This site posed a mixed chemical problem: exposed hydrophobic side chains lay among acidic groups, basic groups and backbone that could take hydrogen bonds, so a binder had to cover greasy surface without stranding polar atoms. The target was a polymerase nucleotidyl transferase domain-containing protein from the Bacteroidota/Chlorobiota group, and the binder was a nanobody.

Target sequence: MNSKEKHIIALIKSKIQGKNPEADIILFGSHARGNANNDSDWDILILLKSSDVSRKLEQEYRHELFDVELETGEPISTFVFSKTDWETNHSVTPLYYNISREGIRI

Starting nanobody: EVQLVESGGGLVQTGGSLRLSCTASGSTVPFNLDGWYRQVPGTQYELVAGITVFGTTEYEDSVKGRFTISRDNAKNTLYLQMNSLKPEDTGMYYCAGRSVFEPGLSWGQGTQVTVSS

Predicted starting complex, target first:
């Protein structure tokens, strides 16, 4: 078990839960599947209970994870949606299907 | 290192009900409980009921309408409510899940369900 990986998860959780304790944080992609390499992004989906996620609100969450990227040197790809919008308007997308199969709540 | 412990199996008559539970413990990294599988002797494992990270459920055709899967993330526990049980449901039932950073499923030891006619 890589202690750097545990640290990165802890930082991501701390940043997002500190901002919004009710946010769902889901790791997906190669790190969730167990086949990441040195060039792999950390793929993070954040689902919020808010009925509307503005561009400004999305950027606030991206900023929190950019701080983690700066601290750890690990690239992070951040996706932010309201949970309601995710389930009603995105459920037919390839992204939704991929995360439904491999995502792990952190 | 993660331990999955199933419980709630047993002997029940046709038409009866059972509620299976599976608790995950001992994980040092995030772990997601994915579903229930069963094995009838001499056959391969089959998915009985699954639940995605988003909470979306799926069921094997023969159990639709009779079985209900649910998950309590706060308790790291997965449930299977089995109603209107039939002798064909007899088998060993296993819960399964996934850890971050590791490919493949982790499995419990199983709990026996026996439905008498």
């Amino acid at each position: 078990m890589n202690s750097k990986e545990k640290h990165i998860i802890a930082l991501i959780k701390s940043k997002i839960q500190g901002k919004n304790p009710e946010a769902d944080i889901i790791l997906f992609g190669s790190h969730a599947r167990g086949n990441a390499n040195n060039d792999s992004d950390w793929d993070i989906l954040i689902l919020l209970k808010s009925s509307d996620v503005s561009r400004k609100l999305e950027q606030e969450y991206r900023h929190e994870l950019f701080d983690v990227e700066l601290e750890t040197g690990e690239p992070i790809s951040t996706f932010v949606f309201s949970k309601t919008d995710w389930e009603t308007n995105h459920s037919v997308t390839p992204l939704y299907y991929n995360i439904s199969r491999e995502g792990i709540r952190i | 290192e993660v331990q999955l412990v199933e419980s709630g199996g047993g002997l029940v008559q046709t038409g009866g009900s059972l509620r299976l539970s599976c608790t995950a413990s001992g994980s040092t990294v995030p772990f997601n409980l994915d579903g229930w599988y069963r094995q009838v002797p001499g056959t391969q494992y089959e998915l009985v009921a699954g639940i995605t990270v988003f909470g979306t459920t799926e069921y094997e055709d023969s159990v639709k309408g009779r079985f209900t899967i649910s998950r309590d993330n706060a308790k790291n526990t997965l449930y299977l409510q089995m109603n209107s049980l039939k002798p064909e449901d007899t088998g060993m039932y296993y819960c399964a899940g996934r850890s971050v950073f590791e490919p493949g499923l982790s499995w419990g030891q199983g709990t026996q369900v026996t439905v008498s006619s």

All structures and binding outcomes here were computed, and none was measured. Numbering is sequential along each chain, not an antibody scheme. Each round mutated the baseline, the best nanobody so far, and only improvements were carried forward.

## Round 1

The mutations were V29D/T56H/F101S. V29 in CDR1 lay against target M1 and K6, T56 in CDR2 grazed target E87 and Y96, and F101 in CDR3 rested on target E5, I9, H31 and W42.

My guess from the prediction was that the trio strengthened binding, and it became the baseline. D29 formed a salt bridge with target K6, H56 hydrogen-bonded to target E87 and Y96, and S101 to target E5, keeping the backbone bond to target H31. Matching polar partners probably helped, though no single mutation could be credited.

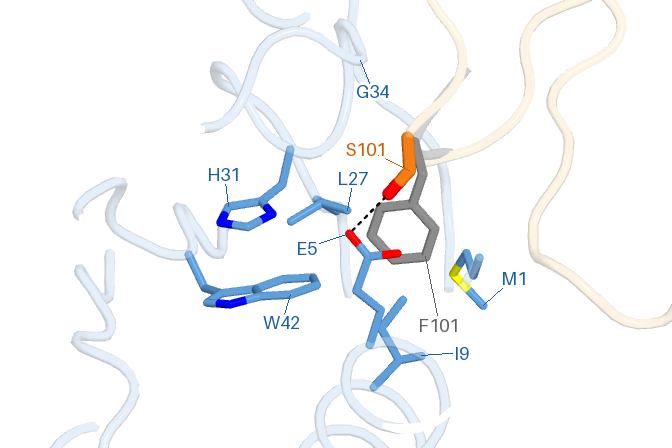
F101S near target E5, I9, H31 and W42, with the old side chain gray, the new one orange and target residues blue. Only one of the repeated predictions is pictured each time, with dashes for its possible hydrogen bonds; some don't hold up in repeat predictions, and the text doesn't count them.

## Round 2

D29A/P103G changed the aspartate paired with target K6 and a CDR3 proline resting on target G34.

The binder was now predicted to bind much less readily. A29 touched only target M1, and S101 lost its bond to target E5. Lost charge pairing and a floppier loop were both plausible causes.

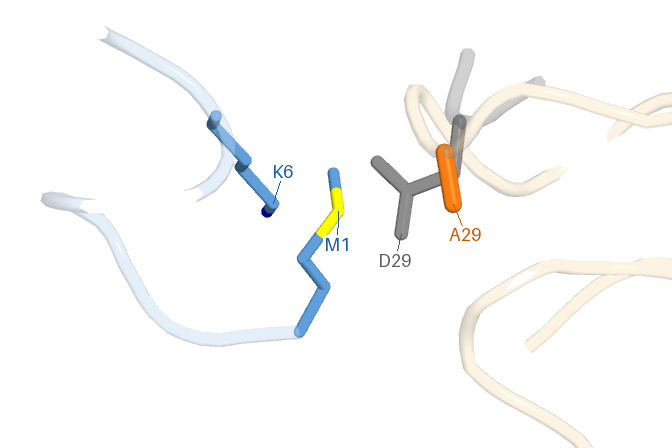
D29A beside target M1 and K6.

## Round 3

D29S/H56K replaced the partner of target K6 and the histidine bonded to target E87 and Y96.

What this produced in the model was weaker binding. Both new side chains only brushed those residues. Apparently a hydroxyl and a flexible amine could not stand in for the original polar groups.

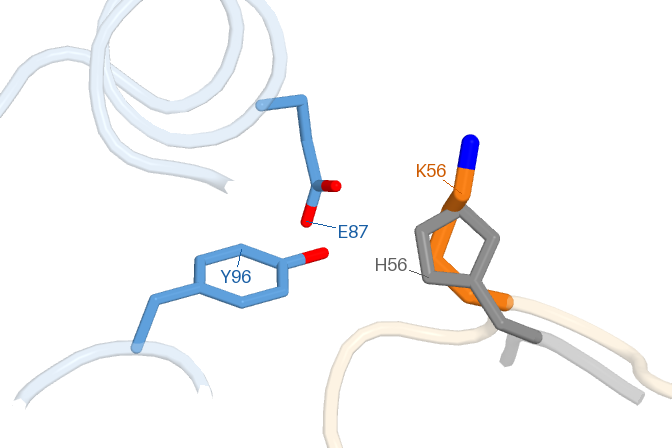
H56K beside target E87 and Y96.

## Round 4

Next came N32Q/E102V. N32 in CDR1 touched target I104, while E102 in CDR3 skimmed target A32, R33 and G34.

According to the structural model, the pair increased binding, so it joined the baseline. Q32 kept the I104 contact and hydrogen-bonded to the backbone of target R105, while V102 stayed peripheral. Glutamine's extra reach was a plausible reason, although it was not tested alone.

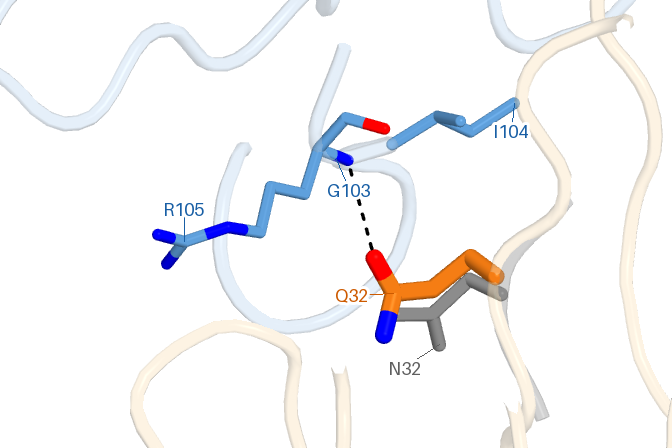
N32Q beside target G103, I104 and R105.

## Round 5

This round combined F54S/R98Y/V102F. F54 in CDR2 occupied a pocket of target I26, L45, L47, W86, Y96, I99 and S100. R98 in CDR3 hydrogen-bonded to the backbone of target E102 and G103, and V102 made little contact.

As I read the prediction, this was a large loss, and no reliable complex emerged. Emptying the pocket and removing arginine's hydrogen-bond donors were both suspects.

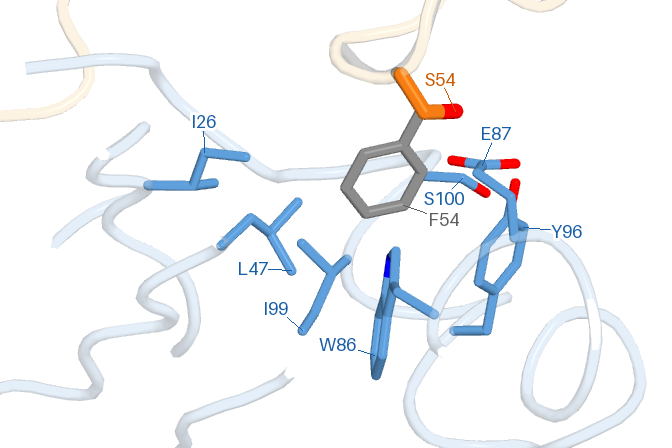
F54S, laid onto the earlier design's pose, near target I26, W86 and Y96.

## Round 6

V53I/V102F enlarged a CDR2 valine touching target I26, I99 and G103, and the valine skimming target R33 and G34.

My guess, going by the model, was that binding weakened sharply. I53 touched more of the target, F102 stayed peripheral, and D29 lost its salt bridge. Added bulk may have shifted the binder at the expense of more valuable contacts.

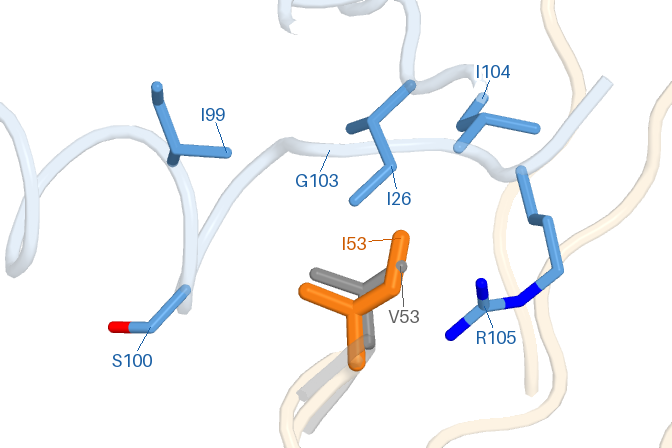
V53I among target I26, I99, G103 and R105.

## Round 7

F31I/S99K altered two marginal positions: F31 in CDR1 brushed target I104, and S99 in CDR3 brushed target A32 and I104.

The binder was now expected to bind more readily, and this became the baseline. Both new residues remained marginal, and framework R71 came near the like-charged target R105. The contacts did not explain the gain.

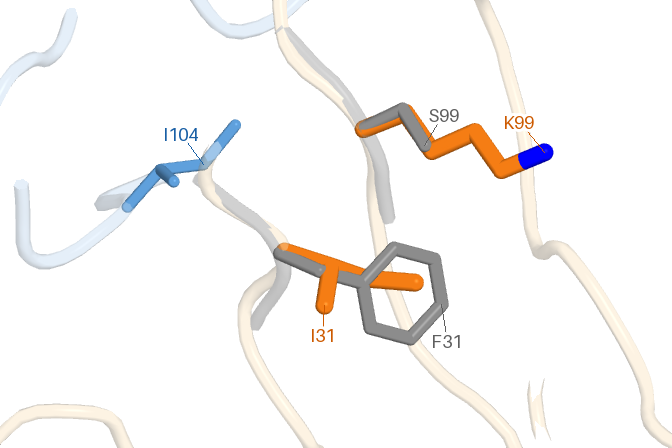
S99K and F31I near target I104.

## Round 8

F54P/S101G/P103D changed the pocket phenylalanine, the serine bonded to target E5 and the proline on target G34.

The computed result was far weaker binding. P54 reached only target Y96 and S100, G101 bonded through backbone alone, D103 hardly engaged, and H56 lost target E87. A largely vacant pocket probably contributed.

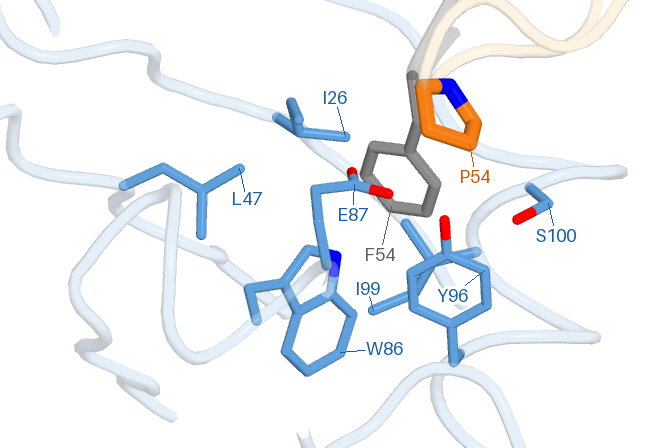
F54P near target I26, W86, Y96 and S100.

## Round 9

F54Y/R98W added a hydroxyl to the pocket ring and replaced the arginine holding the backbone of target E102 and G103.

The structural model indicated a steep decrease in binding and could not place the binder with confidence. The pocket may not have accepted a hydroxyl, but losing R98 could equally have been responsible.

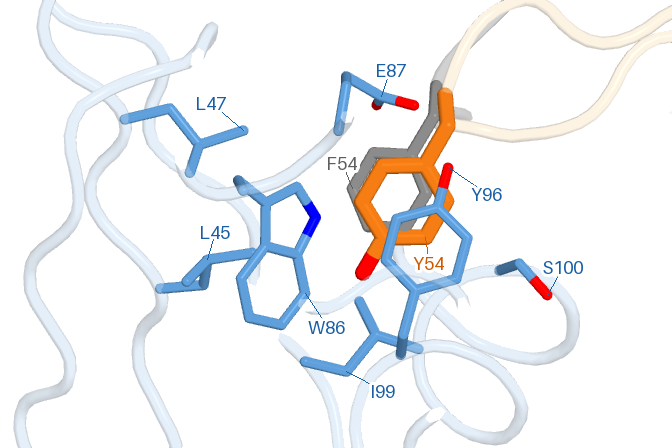
F54Y, laid onto the earlier design's pose, near target L45, L47 and W86.

## Round 10

F54I/S101P replaced the pocket ring and the serine bonded to target E5 and H31.

I saw this as a major predicted loss, again without a trustworthy pose. Isoleucine is shorter than phenylalanine, and proline has neither a hydroxyl nor a backbone NH, so both sites may have suffered.

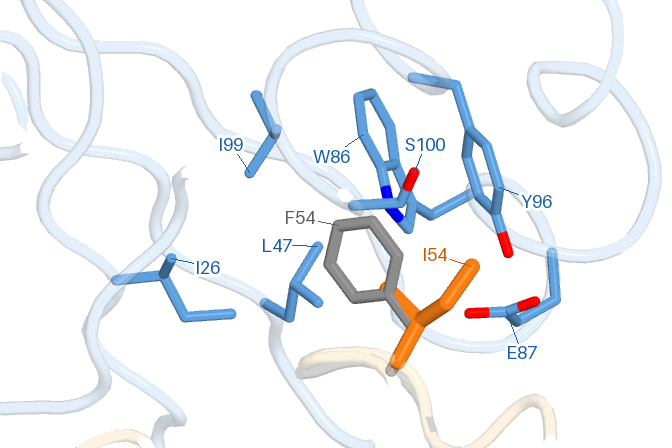
F54I, laid onto the earlier design's pose, near target I26, L47 and W86.

## Round 11

S101Y/P103G changed the CDR3 residues contacting target E5, H31 and G34.

My guess from the calculation was that binding weakened greatly. Y101 lay against target K6 and I9, without the bonds to E5 and H31, and G103 made only glancing contacts. A bulky ring on a loosened loop likely displaced its tip.

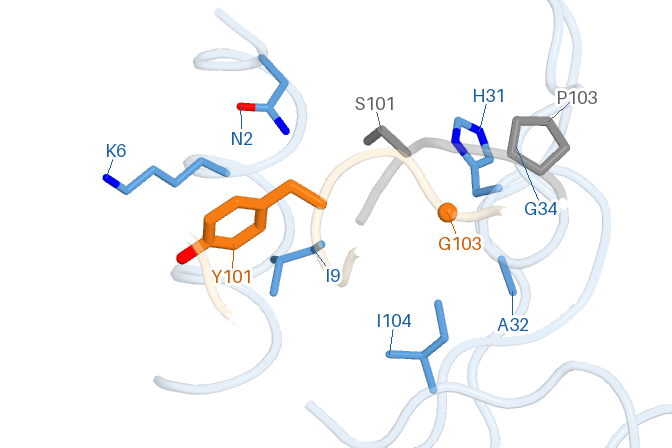
S101Y/P103G near target K6, I9, H31 and G34, with the old binder laid onto the new pose.

## Round 12

F54P/S101G changed the pocket residue and the partner of target E5, this time retaining P103.

The binder was predicted to bind far less readily. P54 again touched only target Y96 and S100, and the bonds to target E5 and E87 vanished. Round 8's drop therefore did not require P103D.

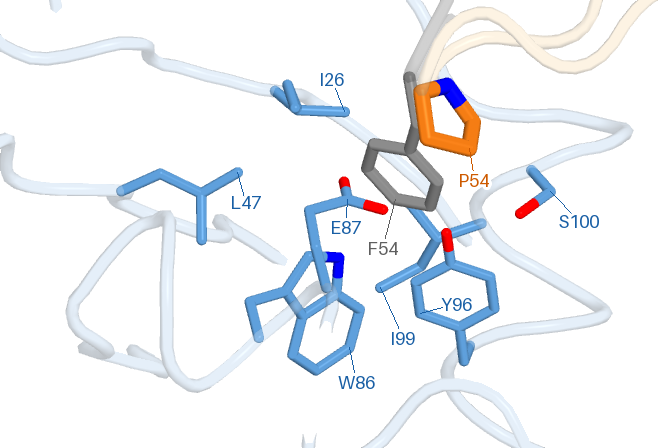
F54P near target L47, W86, Y96 and S100.

## Round 13

D29M/F54V put aliphatic side chains in place of the partner of target K6 and the pocket ring.

This produced much weaker modelled binding. M29 kept only target M1, and V54 touched only target E87. Hydrophobicity alone apparently replaced neither the charge nor the ring's reach.

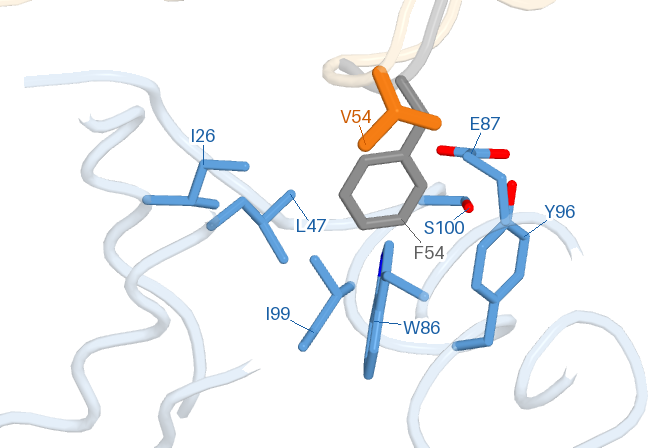
F54V near target W86, E87 and Y96.

## Round 14

D29R/R98K reversed the charge facing target K6 and swapped the arginine bonded to the backbone of target E102 and G103.

According to the model, binding decreased heavily. R29 made no salt bridge, and K98 bonded to the backbone of target R101 instead. Repulsion from K6 was a likely factor, and lysine's single amine probably could not mimic a guanidinium.

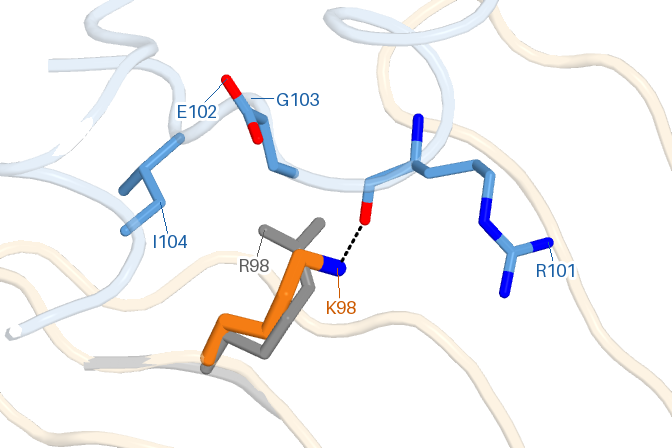
R98K beside target R101, E102, G103 and I104.

## Round 15

D29V/S101F restored two starting residues, replacing the partners of target K6 and E5.

The way I saw the prediction, this was a large loss. F101 regained contact with target W42, but the salt bridge and the hydrogen bond to E5 disappeared. This suggested that the two polar residues together were worth more than hydrophobic cover.

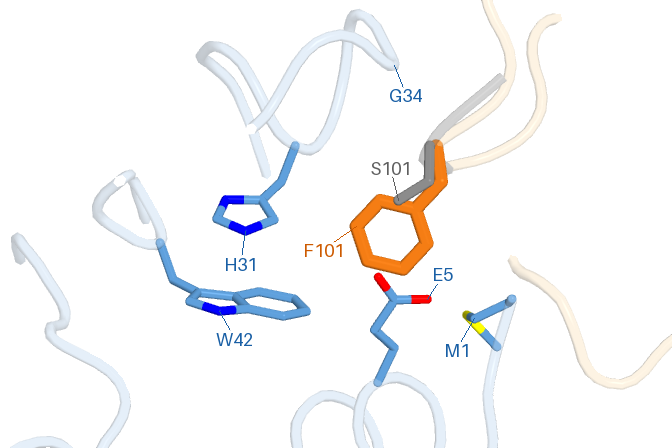
S101F near target E5, H31 and W42.

## Round 16

D29K/H56R/K99R changed the partner of target K6, the histidine bonded to target E87 and Y96, and the lysine brushing target A32 and I104.

My model-based guess was that binding weakened substantially. R56 formed a salt bridge with target E87 and kept the Y96 bond, while R99 stayed marginal. K29, however, sat against target K6, and that repulsion may have outweighed any benefit.

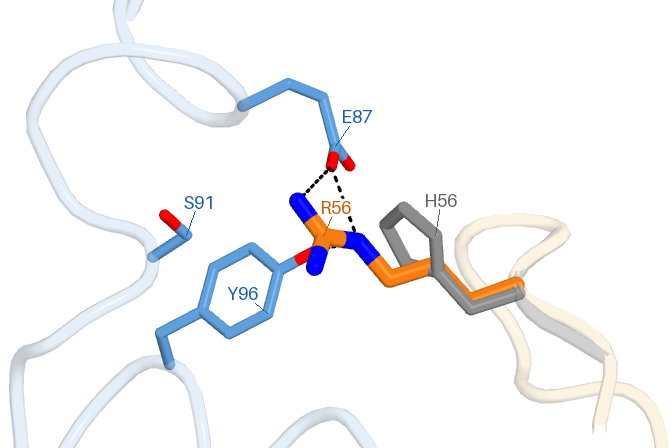
H56R beside target E87, S91 and Y96.

## Round 17

D29L/F54L put leucine at the positions facing target K6 and the pocket.

The binder was expected to bind much less readily. L29 touched target E5 and K6 without charge pairing, and L54 reached only target W86 and Y96. Leucine seemed too small to fill the pocket.

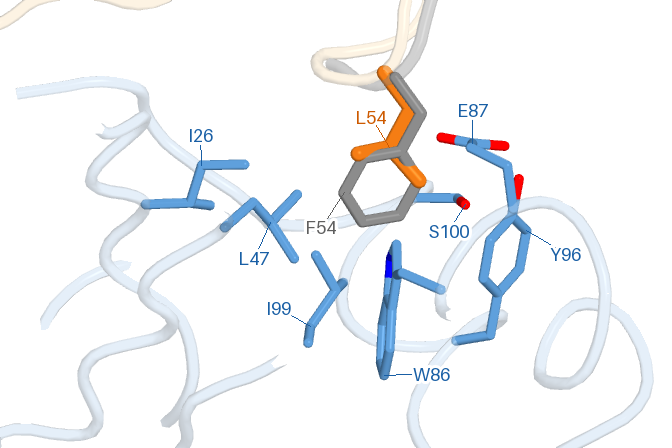
F54L near target I26, L47, W86 and Y96.

## What this target wants

The best design came from round 7. It carried V29D/F31I/N32Q/T56H/S99K/F101S/E102V and was predicted to bind far better than the start, with a confidently modelled interface.

Final nanobody: EVQLVESGGGLVQTGGSLRLSCTASGSTDPIQLDGWYRQVPGTQYELVAGITVFGHTEYEDSVKGRFTISRDNAKNTLYLQMNSLKPEDTGMYYCAGRKVSVPGLSWGQGTQVTVSS

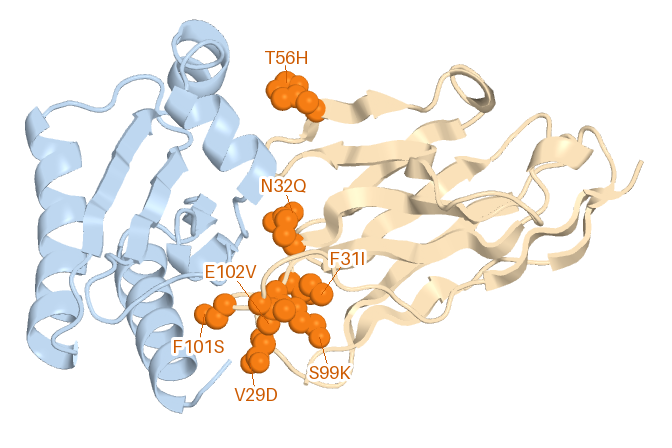
The final complex, with the target pale blue, the binder pale orange and side chains differing from the start as orange spheres.

The predictions favored a hydrophobic center secured by specific polar contacts. Binder F54 filled the pocket around target I26, L47, W86 and Y96, while binder P30, V53 and V100 covered nearby hydrophobic surface. Around them, the preferred binder residues were D29 opposite target K6, a small hydroxyl at 101 for target E5, and H56 for target E87 and Y96. Binder Q32 and R98 supplied hydrogen bonds to target backbone, and P103 probably steadied CDR3.

The predictions argued against neutral or positive residues at binder position 29, smaller side chains at 54, replacing R98, aromatics at 101, and added bulk at 53 and 102 together. Every round changed several residues, so these preferences are inferences from combinations, best supported at the repeatedly varied positions 29, 54 and 101.